# A nanobody against bacterial acyl carrier protein

The target is a bacterial acyl carrier protein: METKFLEQFTELLEMEQPVKLNDIFREYENWDSLAYLSVISFVDEEYGIVIPREEFGKMKTVKDIIDYIAANS

The starting binder is a nanobody (VHH): QLQLVESGGGLVQPGGSLRLSCAASGFSFDTFGMAWVRQPHGKGLEYIATILDEGSDIWYSDSVKGRFTISRDNAKNTLYLQMNSLKPEDTAMYYCARLNALRYRLYITYKGQGTQVTVSS

A model of the two together, with the target as the first chain:
Amino acid sequence: METKFLEQFTELLEMEQPVKLNDIFREYENWDSLAYLSVISFVDEEYGIVIPREEFGKMKTVKDIIDYIAANS
Amino acid sequence: QLQLVESGGGLVQPGGSLRLSCAASGFSFDTFGMAWVRQPHGKGLEYIATILDEGSDIWYSDSVKGRFTISRDNAKNTLYLQMNSLKPEDTAMYYCARLNALRYRLYITYKGQGTQVTVSS
């Protein structure tokens, strides 16, 4: 799950370098409202999980997203 | 059950104003981007305005820019469209829509039943 998620997340945000678990995603140069919606949409489409805005606001790292998906699967 | 219910349409003279509302329920409203789209009779859907967050990432089509204002009240789960300086060309069914994104492109996941706006003398 983690390896596949990291590859998909890298593609989703069109990152120049592979995304790592401990990356703080809001520090990415391309992080904006559209990046946010892309992540929400991806998790919804791939995992059937809608992350509430309040819960997403508590997340800092890419691993936090993965952990949320695992806990709500 | 997910619902988007538009209201505020009607008949108005050219140069007039209308304010459309869309009441949302059955989903986490503040999580998603929202749009107003319209369908003139016998034509396809046209995106006219999108809003991705609490009001800081907004897009307007050239056909309405400067005349229409999109806004949202996340506490009331409501999307708005203020339409000023209306023209006969604005006559259409107006729909509230919920958006997802894929690779930086927006797409509609749900659309309401619509409210008719008619601009005529």
């Amino acid at each position: 799950m983690e390896t596949k998620f990291l590859e998909q997340f890298t593609e989703l945000l069109e990152m120049e370098q592979p995304v790592k678990l401990n990356d703080i995603f809001r520090e990415y140069e391309n992080w904006d409202s559209l990046a946010y919606l892309s992540v929400i949409s991806f998790v919804d489409e791939e995992y059937g999980i809608v992350i509430p805005r309040e819960e997403f606001g508590k997340m800092k790292t890419v691993k936090d997203i993965i952990d949320y998906i695992a806990a709500n699967s | 059950q997910l619902q988007l219910v538009e209201s505020g349409g009607g008949l108005v003279q050219p140069g007039g104003s209308l304010r459309l509302s869309c009441a949302a329920s059955g989903f986490s409203f503040d999580t998603f981007g929202m749009a107003w789209v319209r369908q003139p009779h016998g034509k396809g859907l046209e995106y006219i305005a999108t809003i991705l967050d609490e009001g800081s990432d907004i897009w307007y089509s050239d056909s309405v820019k400067g005349r229409f204002t999109i806004s949202r009240d996340n506490a009331k789960n409501t999307l708005y469209l203020q339409m000023n300086s209306l023209k006969p060309e604005d006559t259409a069914m107006y729909y509230c829509a919920r958006l997802n994104a894929l690779r930086y492109r927006l797409y509609i996941t749900y659309k309401g039943q619509g409210t008719q706006v008619t601009v005529s003398s």

The site is mostly helical. The target's Ser33 to Glu45 stretch presents hydrophobic Leu34, Leu37 and Ile40 among serines and ends in acidic residues. Glu11, Leu12, Glu14 and Asp32 form one flank, and Val50 to Arg53 the other. Numbering is sequential along each chain, with no antibody scheme.

All structures and effects on binding here are computed predictions, not measurements. Each design is made from, and compared with, the parent sequence, meaning the best so far.

## CDR3 over the central helix

The first design carries p.Ala101Ser in CDR3, the third binding loop. Binder Ala101 rests against target Leu37 and Ser38, and its backbone hydrogen-bonds to Ser41. The predicted verdict is destabilizing for binding. The serine variant has no reliable placement on the target; a hydroxyl may be costly to bury where a methyl fits.

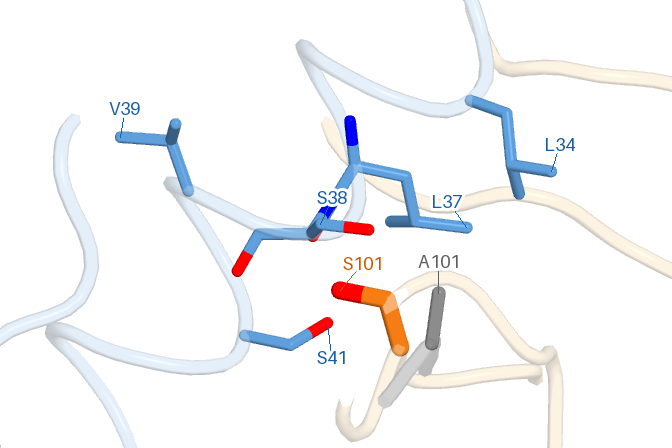
Binder p.Ala101Ser laid onto the parent's pose near target Leu37, Ser38 and Ser41, with the old side chain gray, the new one orange and target residues blue. Here and below, any dashes link polar atoms that lie close in one sampled model; the text follows the consensus of the predictions, so the two can differ.

In p.Leu99Val, the binder leucine being replaced only grazes target Leu37. The computed call is that binding is down. No dependable complex emerges, and so slight a contact does not explain the loss. Leucine may help shape the loop itself.

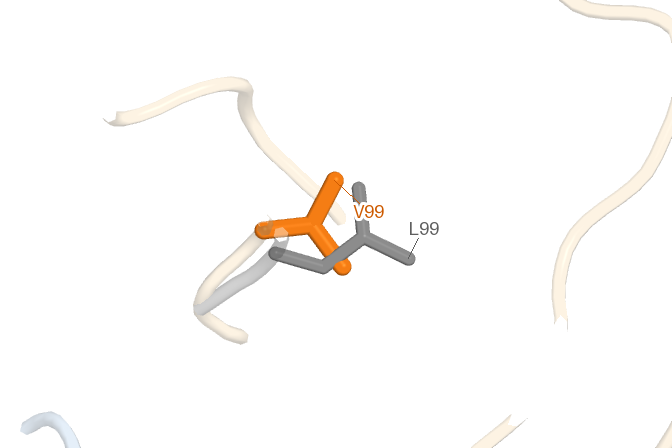
Binder p.Leu99Val, with no target residue close enough to be drawn.

The mutation p.Leu106Phe enlarges a binder side chain that lies against target Leu34. It is expected to weaken the complex. The docking becomes uncertain, perhaps because a rigid ring fits this spot less well than a branched aliphatic chain.

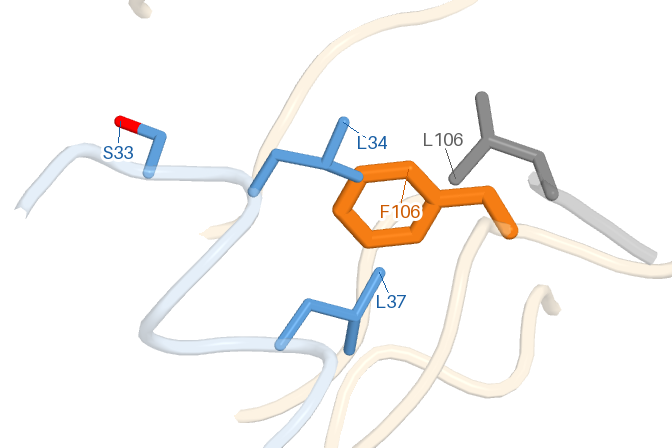
Binder p.Leu106Phe laid onto the parent's pose beside target Ser33, Leu34 and Leu37.

## Contacts with target Val50 and Leu34

In CDR1, p.Phe32Glu replaces the binder ring that leans on target Val50. Adding this mutation should, by prediction, make binding weaker. The new contacts cannot be assigned with confidence, but a carboxylate would probably shed water here with no compensating partner.

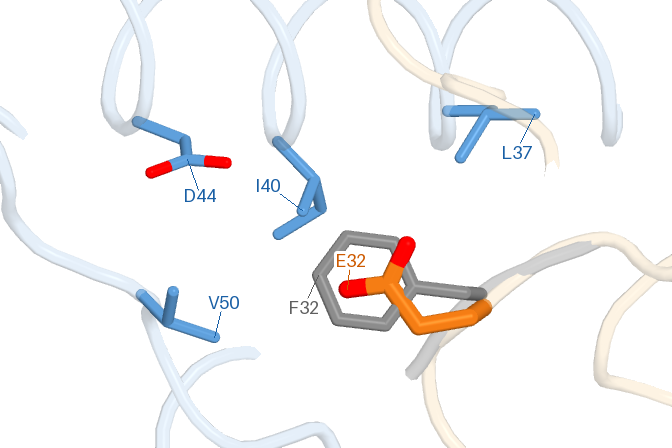
Binder p.Phe32Glu overlaid on the parent's pose among target Leu37, Ile40, Asp44 and Val50.

In CDR2, p.Leu52Gly removes the binder side chain that covers target Ser33 and Leu34. The modelled verdict is destabilizing. The binder finds no well-defined position, plausibly because glycine both leaves a gap and loosens the loop.

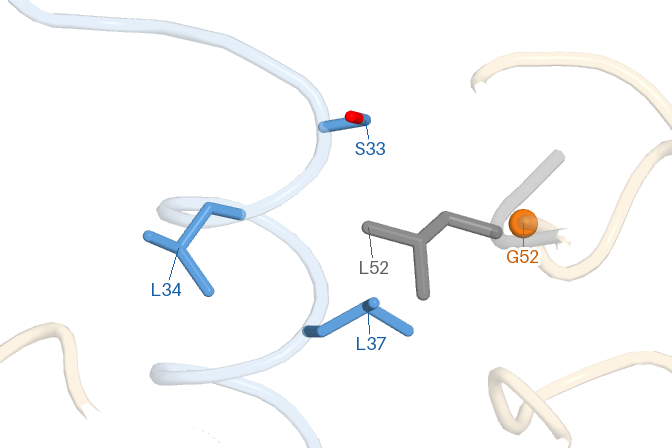
Binder p.Leu52Gly with target Ser33, Leu34 and Leu37.

Back in CDR3, p.Leu106Ser puts a small polar residue where binder leucine meets target Leu34. The call is that predicted binding is down, and no trustworthy pose results. Taken with the phenylalanine design, this suggests that both the size and the hydrophobicity of leucine matter.

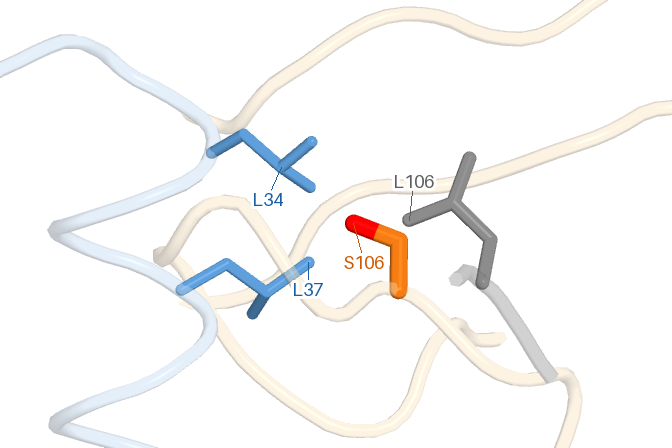
Binder p.Leu106Ser laid onto the parent's pose beside target Leu34 and Leu37.

## Around target Ile40 and Ser41

The mutation p.Thr31Asp alters a well-connected CDR1 residue. Binder Thr31 touches target Ile40, hydrogen-bonds to the backbone of Arg53, and uses its own backbone to bond with Tyr36. The change is expected to weaken the complex. Its geometry is unresolved; aspartate lacks threonine's methyl and would probably press a charge against target Ile40.

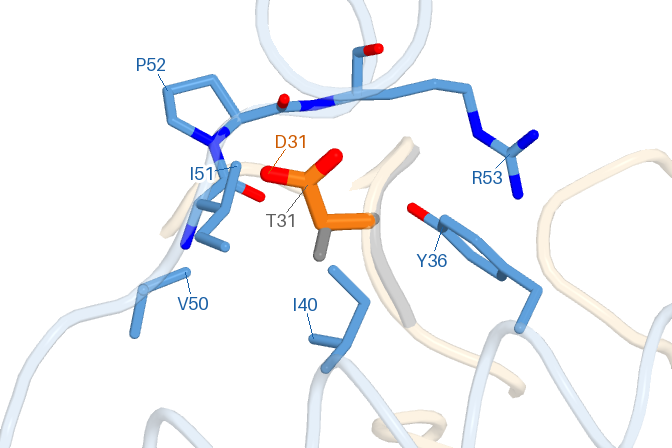
Binder p.Thr31Asp overlaid on the parent's pose near target Tyr36, Ile40 and Arg53.

With p.Asn100Asp, the binder amide resting on target Ser41 becomes an acid of similar shape. Adding it should make modelled binding weaker. There is no credible pose to inspect, but repulsion from nearby target Asp44 and Glu45 is a reasonable inference. The starting binder remains the parent sequence.

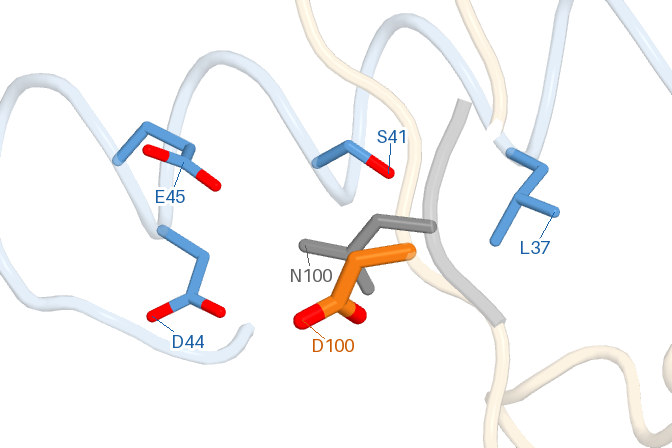
Binder p.Asn100Asp laid onto the parent's pose near target Leu37, Ser41, Asp44 and Glu45.

## The central helix and its flanks

The next design carries p.Tyr104Met. Binder Tyr104 lies against target Leu13, Glu14 and Leu34 and hydrogen-bonds to the Leu13 backbone. The predicted verdict is roughly neutral, so the parent sequence stays. Methionine keeps that packing, adds target Ala35 and makes a backbone hydrogen bond to Ser38, while the bond to Leu13 goes. Elsewhere, binder Phe32 gains target Ile40 and binder Leu52 loses target Leu34. The gains and losses seem to cancel.

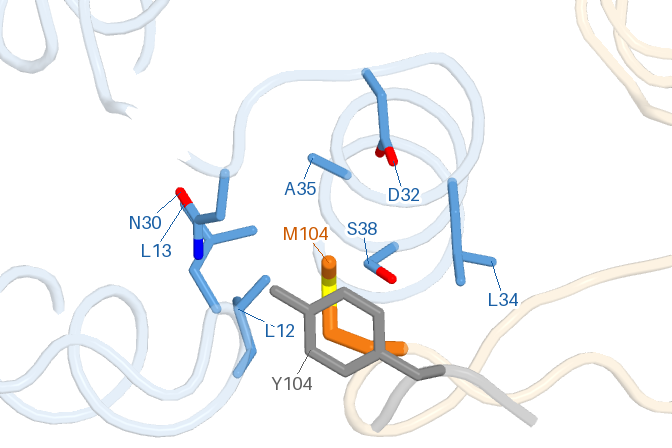
Binder p.Tyr104Met with target Leu13, Leu34, Ala35 and Ser38.

The mutation p.Asn100Ser shortens the binder residue that sits on target Ser41. Here the computed call is that binding is up, and this design becomes the parent sequence. Serine only brushes target Leu37 and Ser41, but binder Arg103 now packs against target Glu11 and Leu12, and the backbone of binder Tyr104 bonds to target Ser38. A smaller, uncharged residue may let the rest of CDR3 seat better.

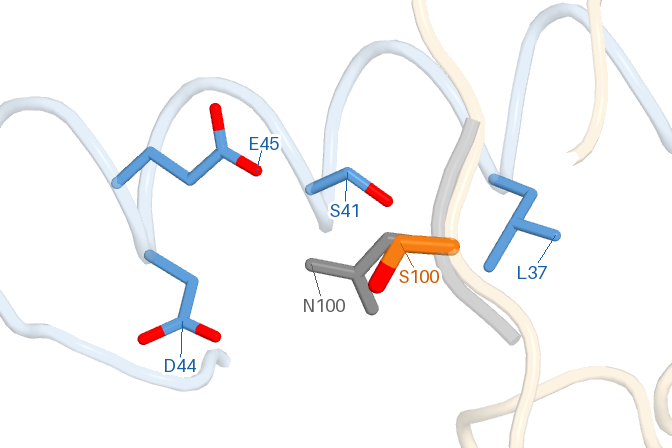
Binder p.Asn100Ser with target Leu37, Ser41, Asp44 and Glu45.

In CDR2, p.Asp57Ser removes a binder carboxylate that, in this parent sequence, hydrogen-bonds to target Ser33. It is expected to weaken the complex. The variant cannot be placed reliably; serine may be too short, or too weak an acceptor, to preserve the bond.

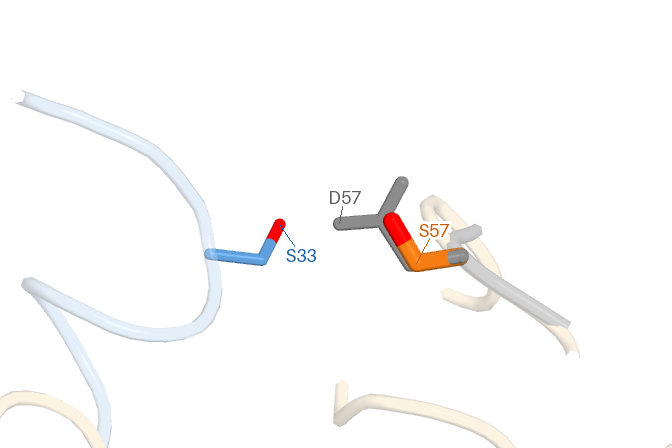
Binder p.Asp57Ser laid onto the parent's pose beside target Ser33.

Now p.Thr31Asp returns on the Ser100 background, where binder Thr31 simply nestles against target Ile40. Adding it should make predicted binding far weaker. Again no convincing complex forms. The same direction on both backgrounds suggests a local mismatch between the charge and this hydrophobic patch.

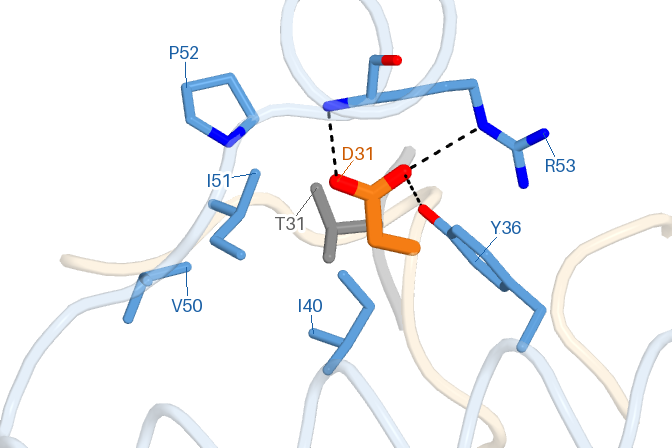
Binder p.Thr31Asp with target Tyr36, Ile40 and Val50 to Arg53.

## CDR3 from the acidic flank to target Leu37

The mutation p.Tyr104Arg replaces a binder tyrosine that now touches target Leu13, Glu14, Leu34 and Ala35 and hydrogen-bonds with Leu13, Asn30 and Ser38. The modelled verdict is stabilizing, and the mutation is carried forward. Arginine forms a salt bridge with target Asp32 while keeping the Leu34 contact and bonds to Ser38 and the Asn30 backbone. In CDR1, hydrogen bonds to target Tyr36 and Arg53 return, although binder Asp30 and Asp53 lose packing there. Since methionine was neutral, the added charge is the likely advantage.

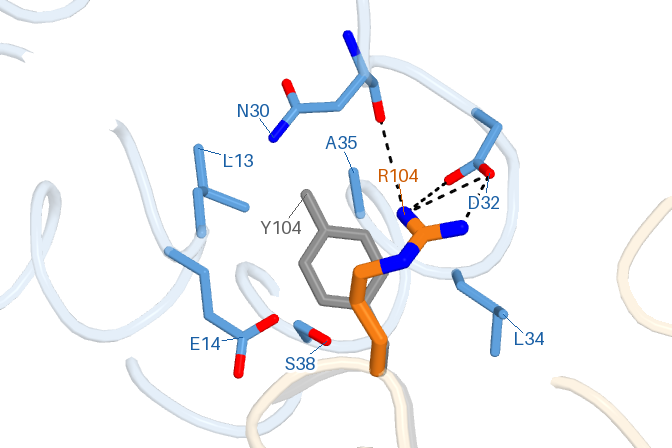
Binder p.Tyr104Arg with target Asn30, Asp32, Leu34 and Ser38.

Next door, p.Arg103Tyr replaces the binder arginine that lies along target Glu11 and forms a salt bridge with it. The computed call is that binding is sharply down. With no dependable pose, the cause could be the lost charge, the bulky ring, or both.

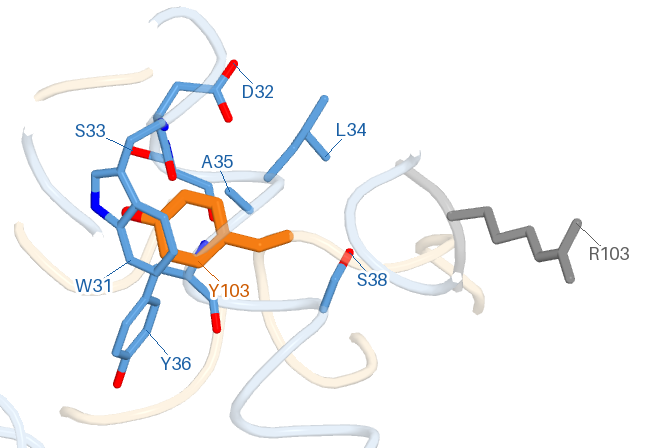
Binder p.Arg103Tyr laid onto the parent's pose, with target Trp31 to Tyr36 and Ser38.

With p.Leu99Lys, a positive charge replaces the binder leucine at the fringe of target Leu37. This is expected to weaken the complex greatly. The binding mode is undefined, and contacts again offer little explanation. As valine also fares poorly, leucine's shape and hydrophobicity may support the base of CDR3.

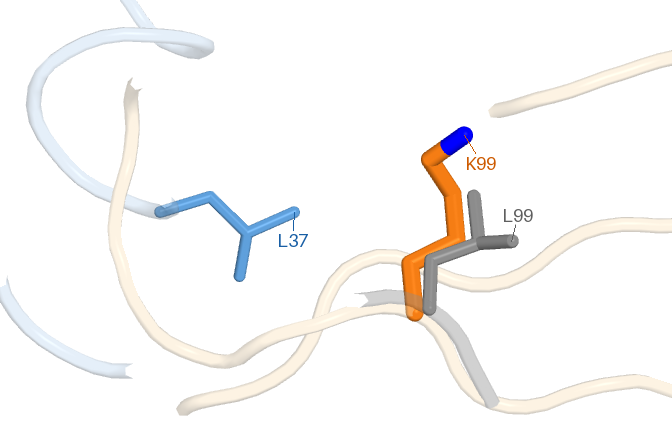
Binder p.Leu99Lys overlaid on the parent's pose beside target Leu37.

The design p.Ser100Gly/p.Leu102Tyr changes two lightly engaged binder residues: Ser100 skims target Leu37 and Ser41, and Leu102 skims target Leu12 and Ser38. Adding the pair should make modelled binding tighter, and both enter the parent sequence. Gly100 remains marginal, while Tyr102 settles against target Leu12. Binder Arg103 gains packing with target Leu12 and a salt bridge to Glu14, though binder Arg104 loses its bonds to target Asn30 and Ser38. The larger ring or a more permissive backbone could be responsible, but neither mutation is tested alone.

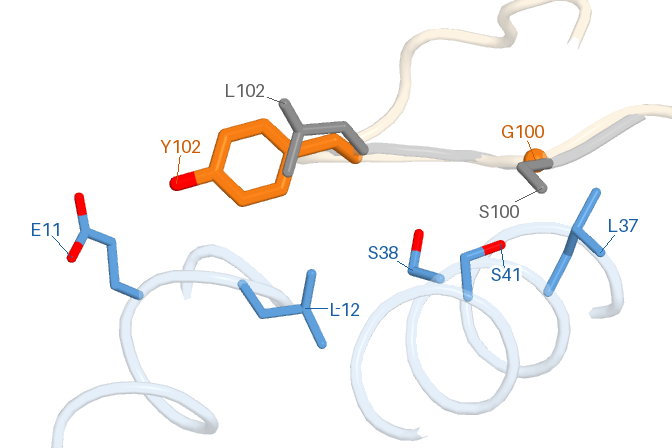
Binder p.Ser100Gly/p.Leu102Tyr with target Glu11, Leu12, Leu37, Ser38 and Ser41.

## The hydrophobic face and the Glu11 to Glu14 edge

The mutation p.Phe32Met swaps the binder ring, now against both target Ile40 and Val50, for a flexible hydrophobic chain. The predicted verdict is destabilizing. Methionine loses Val50 and hardly reaches Ile40. Together with the glutamate design, this suggests that the patch needs a broad nonpolar surface such as the ring provides.

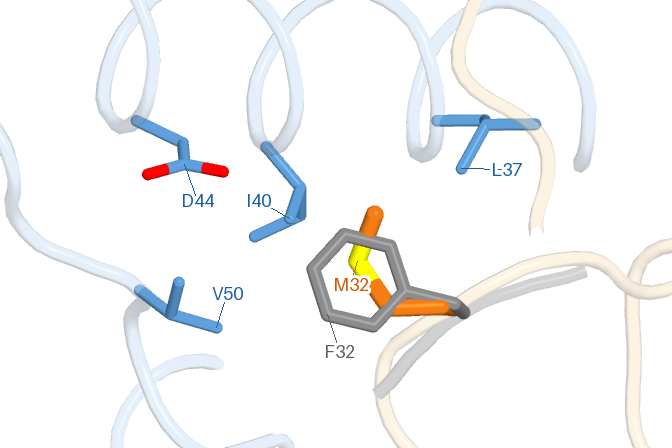
Binder p.Phe32Met with target Leu37, Ile40, Asp44 and Val50.

The design p.Asp30Glu/p.Leu106Phe alters binder Asp30, whose backbone bonds to target Arg53, and binder Leu106, which contacts target Leu34. The call is that computed binding is down. Glu30 keeps the backbone bond, Phe106 reaches target Leu37 as well as Leu34, and binder Arg103 gains packing with target Glu11. However, binder Thr31 loses its bond to the target Arg53 backbone. Phenylalanine is suspect from its earlier showing, though Glu30 may contribute. Extra contacts need not mean a better fit.

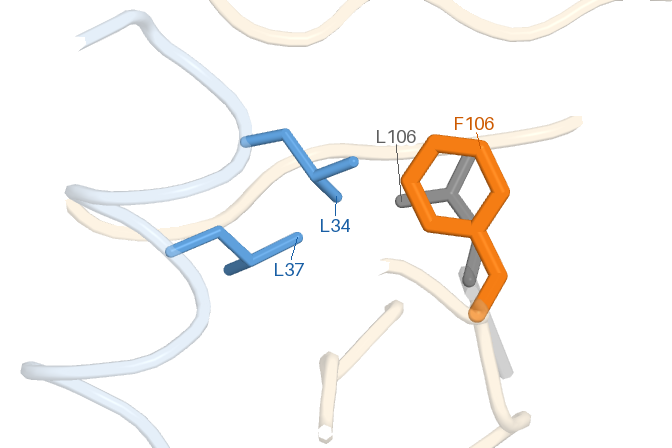
Binder p.Leu106Phe with target Leu34 and Leu37.

The mutation p.Arg103Gln neutralizes a binder residue that forms salt bridges with target Glu11 and Glu14 and lies against Leu12 and Glu14. It is expected to strengthen the complex, and it is kept. Glutamine retains the packing, hydrogen-bonds to the target Glu11 backbone and pairs its own backbone with that of Leu12. Binder Tyr107 also gains packing against target Glu45. Backbone hydrogen bonds may be worth more here than exposed salt bridges, which suggests that tyrosine's problem is shape more than lost charge.

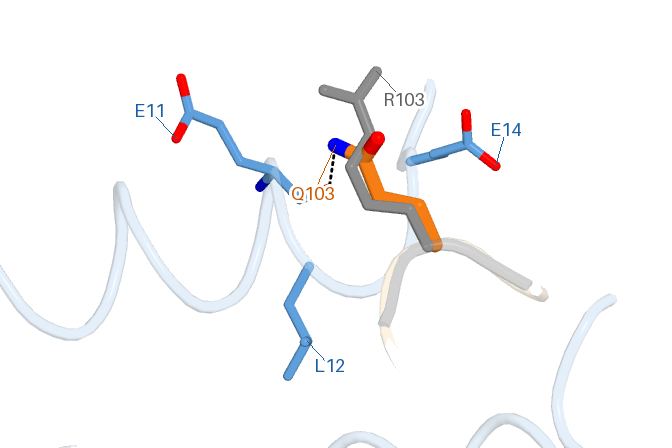
Binder p.Arg103Gln with target Glu11, Leu12 and Glu14.

## The whole interface

The best design carries p.Asn100Gly/p.Leu102Tyr/p.Arg103Gln/p.Tyr104Arg. It has a confidently modelled interface and is predicted to bind far better than the start.

Its sequence is: QLQLVESGGGLVQPGGSLRLSCAASGFSFDTFGMAWVRQPHGKGLEYIATILDEGSDIWYSDSVKGRFTISRDNAKNTLYLQMNSLKPEDTAMYYCARLGAYQRRLYITYKGQGTQVTVSS

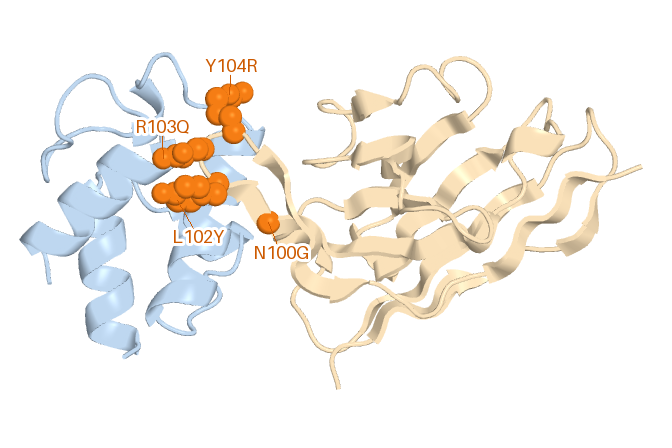
The whole final complex, with the target pale blue, the binder pale orange and side chains that differ from the start as orange spheres.

Over the target's hydrophobic center, the predictions favor closely fitted binder side chains: leucines at 52 and 106 on target Leu34, alanine at 101 against target Leu37 and Ser38, threonine at 31 on target Ile40, and phenylalanine at 32 spanning target Ile40 and Val50. They also favor leucine at binder position 99 and a small, neutral residue at 100, probably for the sake of loop shape.

Around the rim, they favor binder Arg104 facing target Asp32, binder Asp57 beside target Ser33, and binder Gln103 bonding to the backbone of target Glu11 and Leu12. Binder Tyr102 also covers target Leu12, though it is supported only together with Gly100. Binder Arg98 and Tyr107 engage target Asp44 and Glu45 respectively, but neither is varied.

The predictions disfavor acids at binder positions 31, 32 and 100, serine at 57, 101 or 106, glycine at 52, methionine at 32, valine or lysine at 99, and the aromatic rings tried at 103 and 106. Acidic as this target is, they favor positive charge only selectively: it appears to help at 104, while at 103 a neutral amide does better.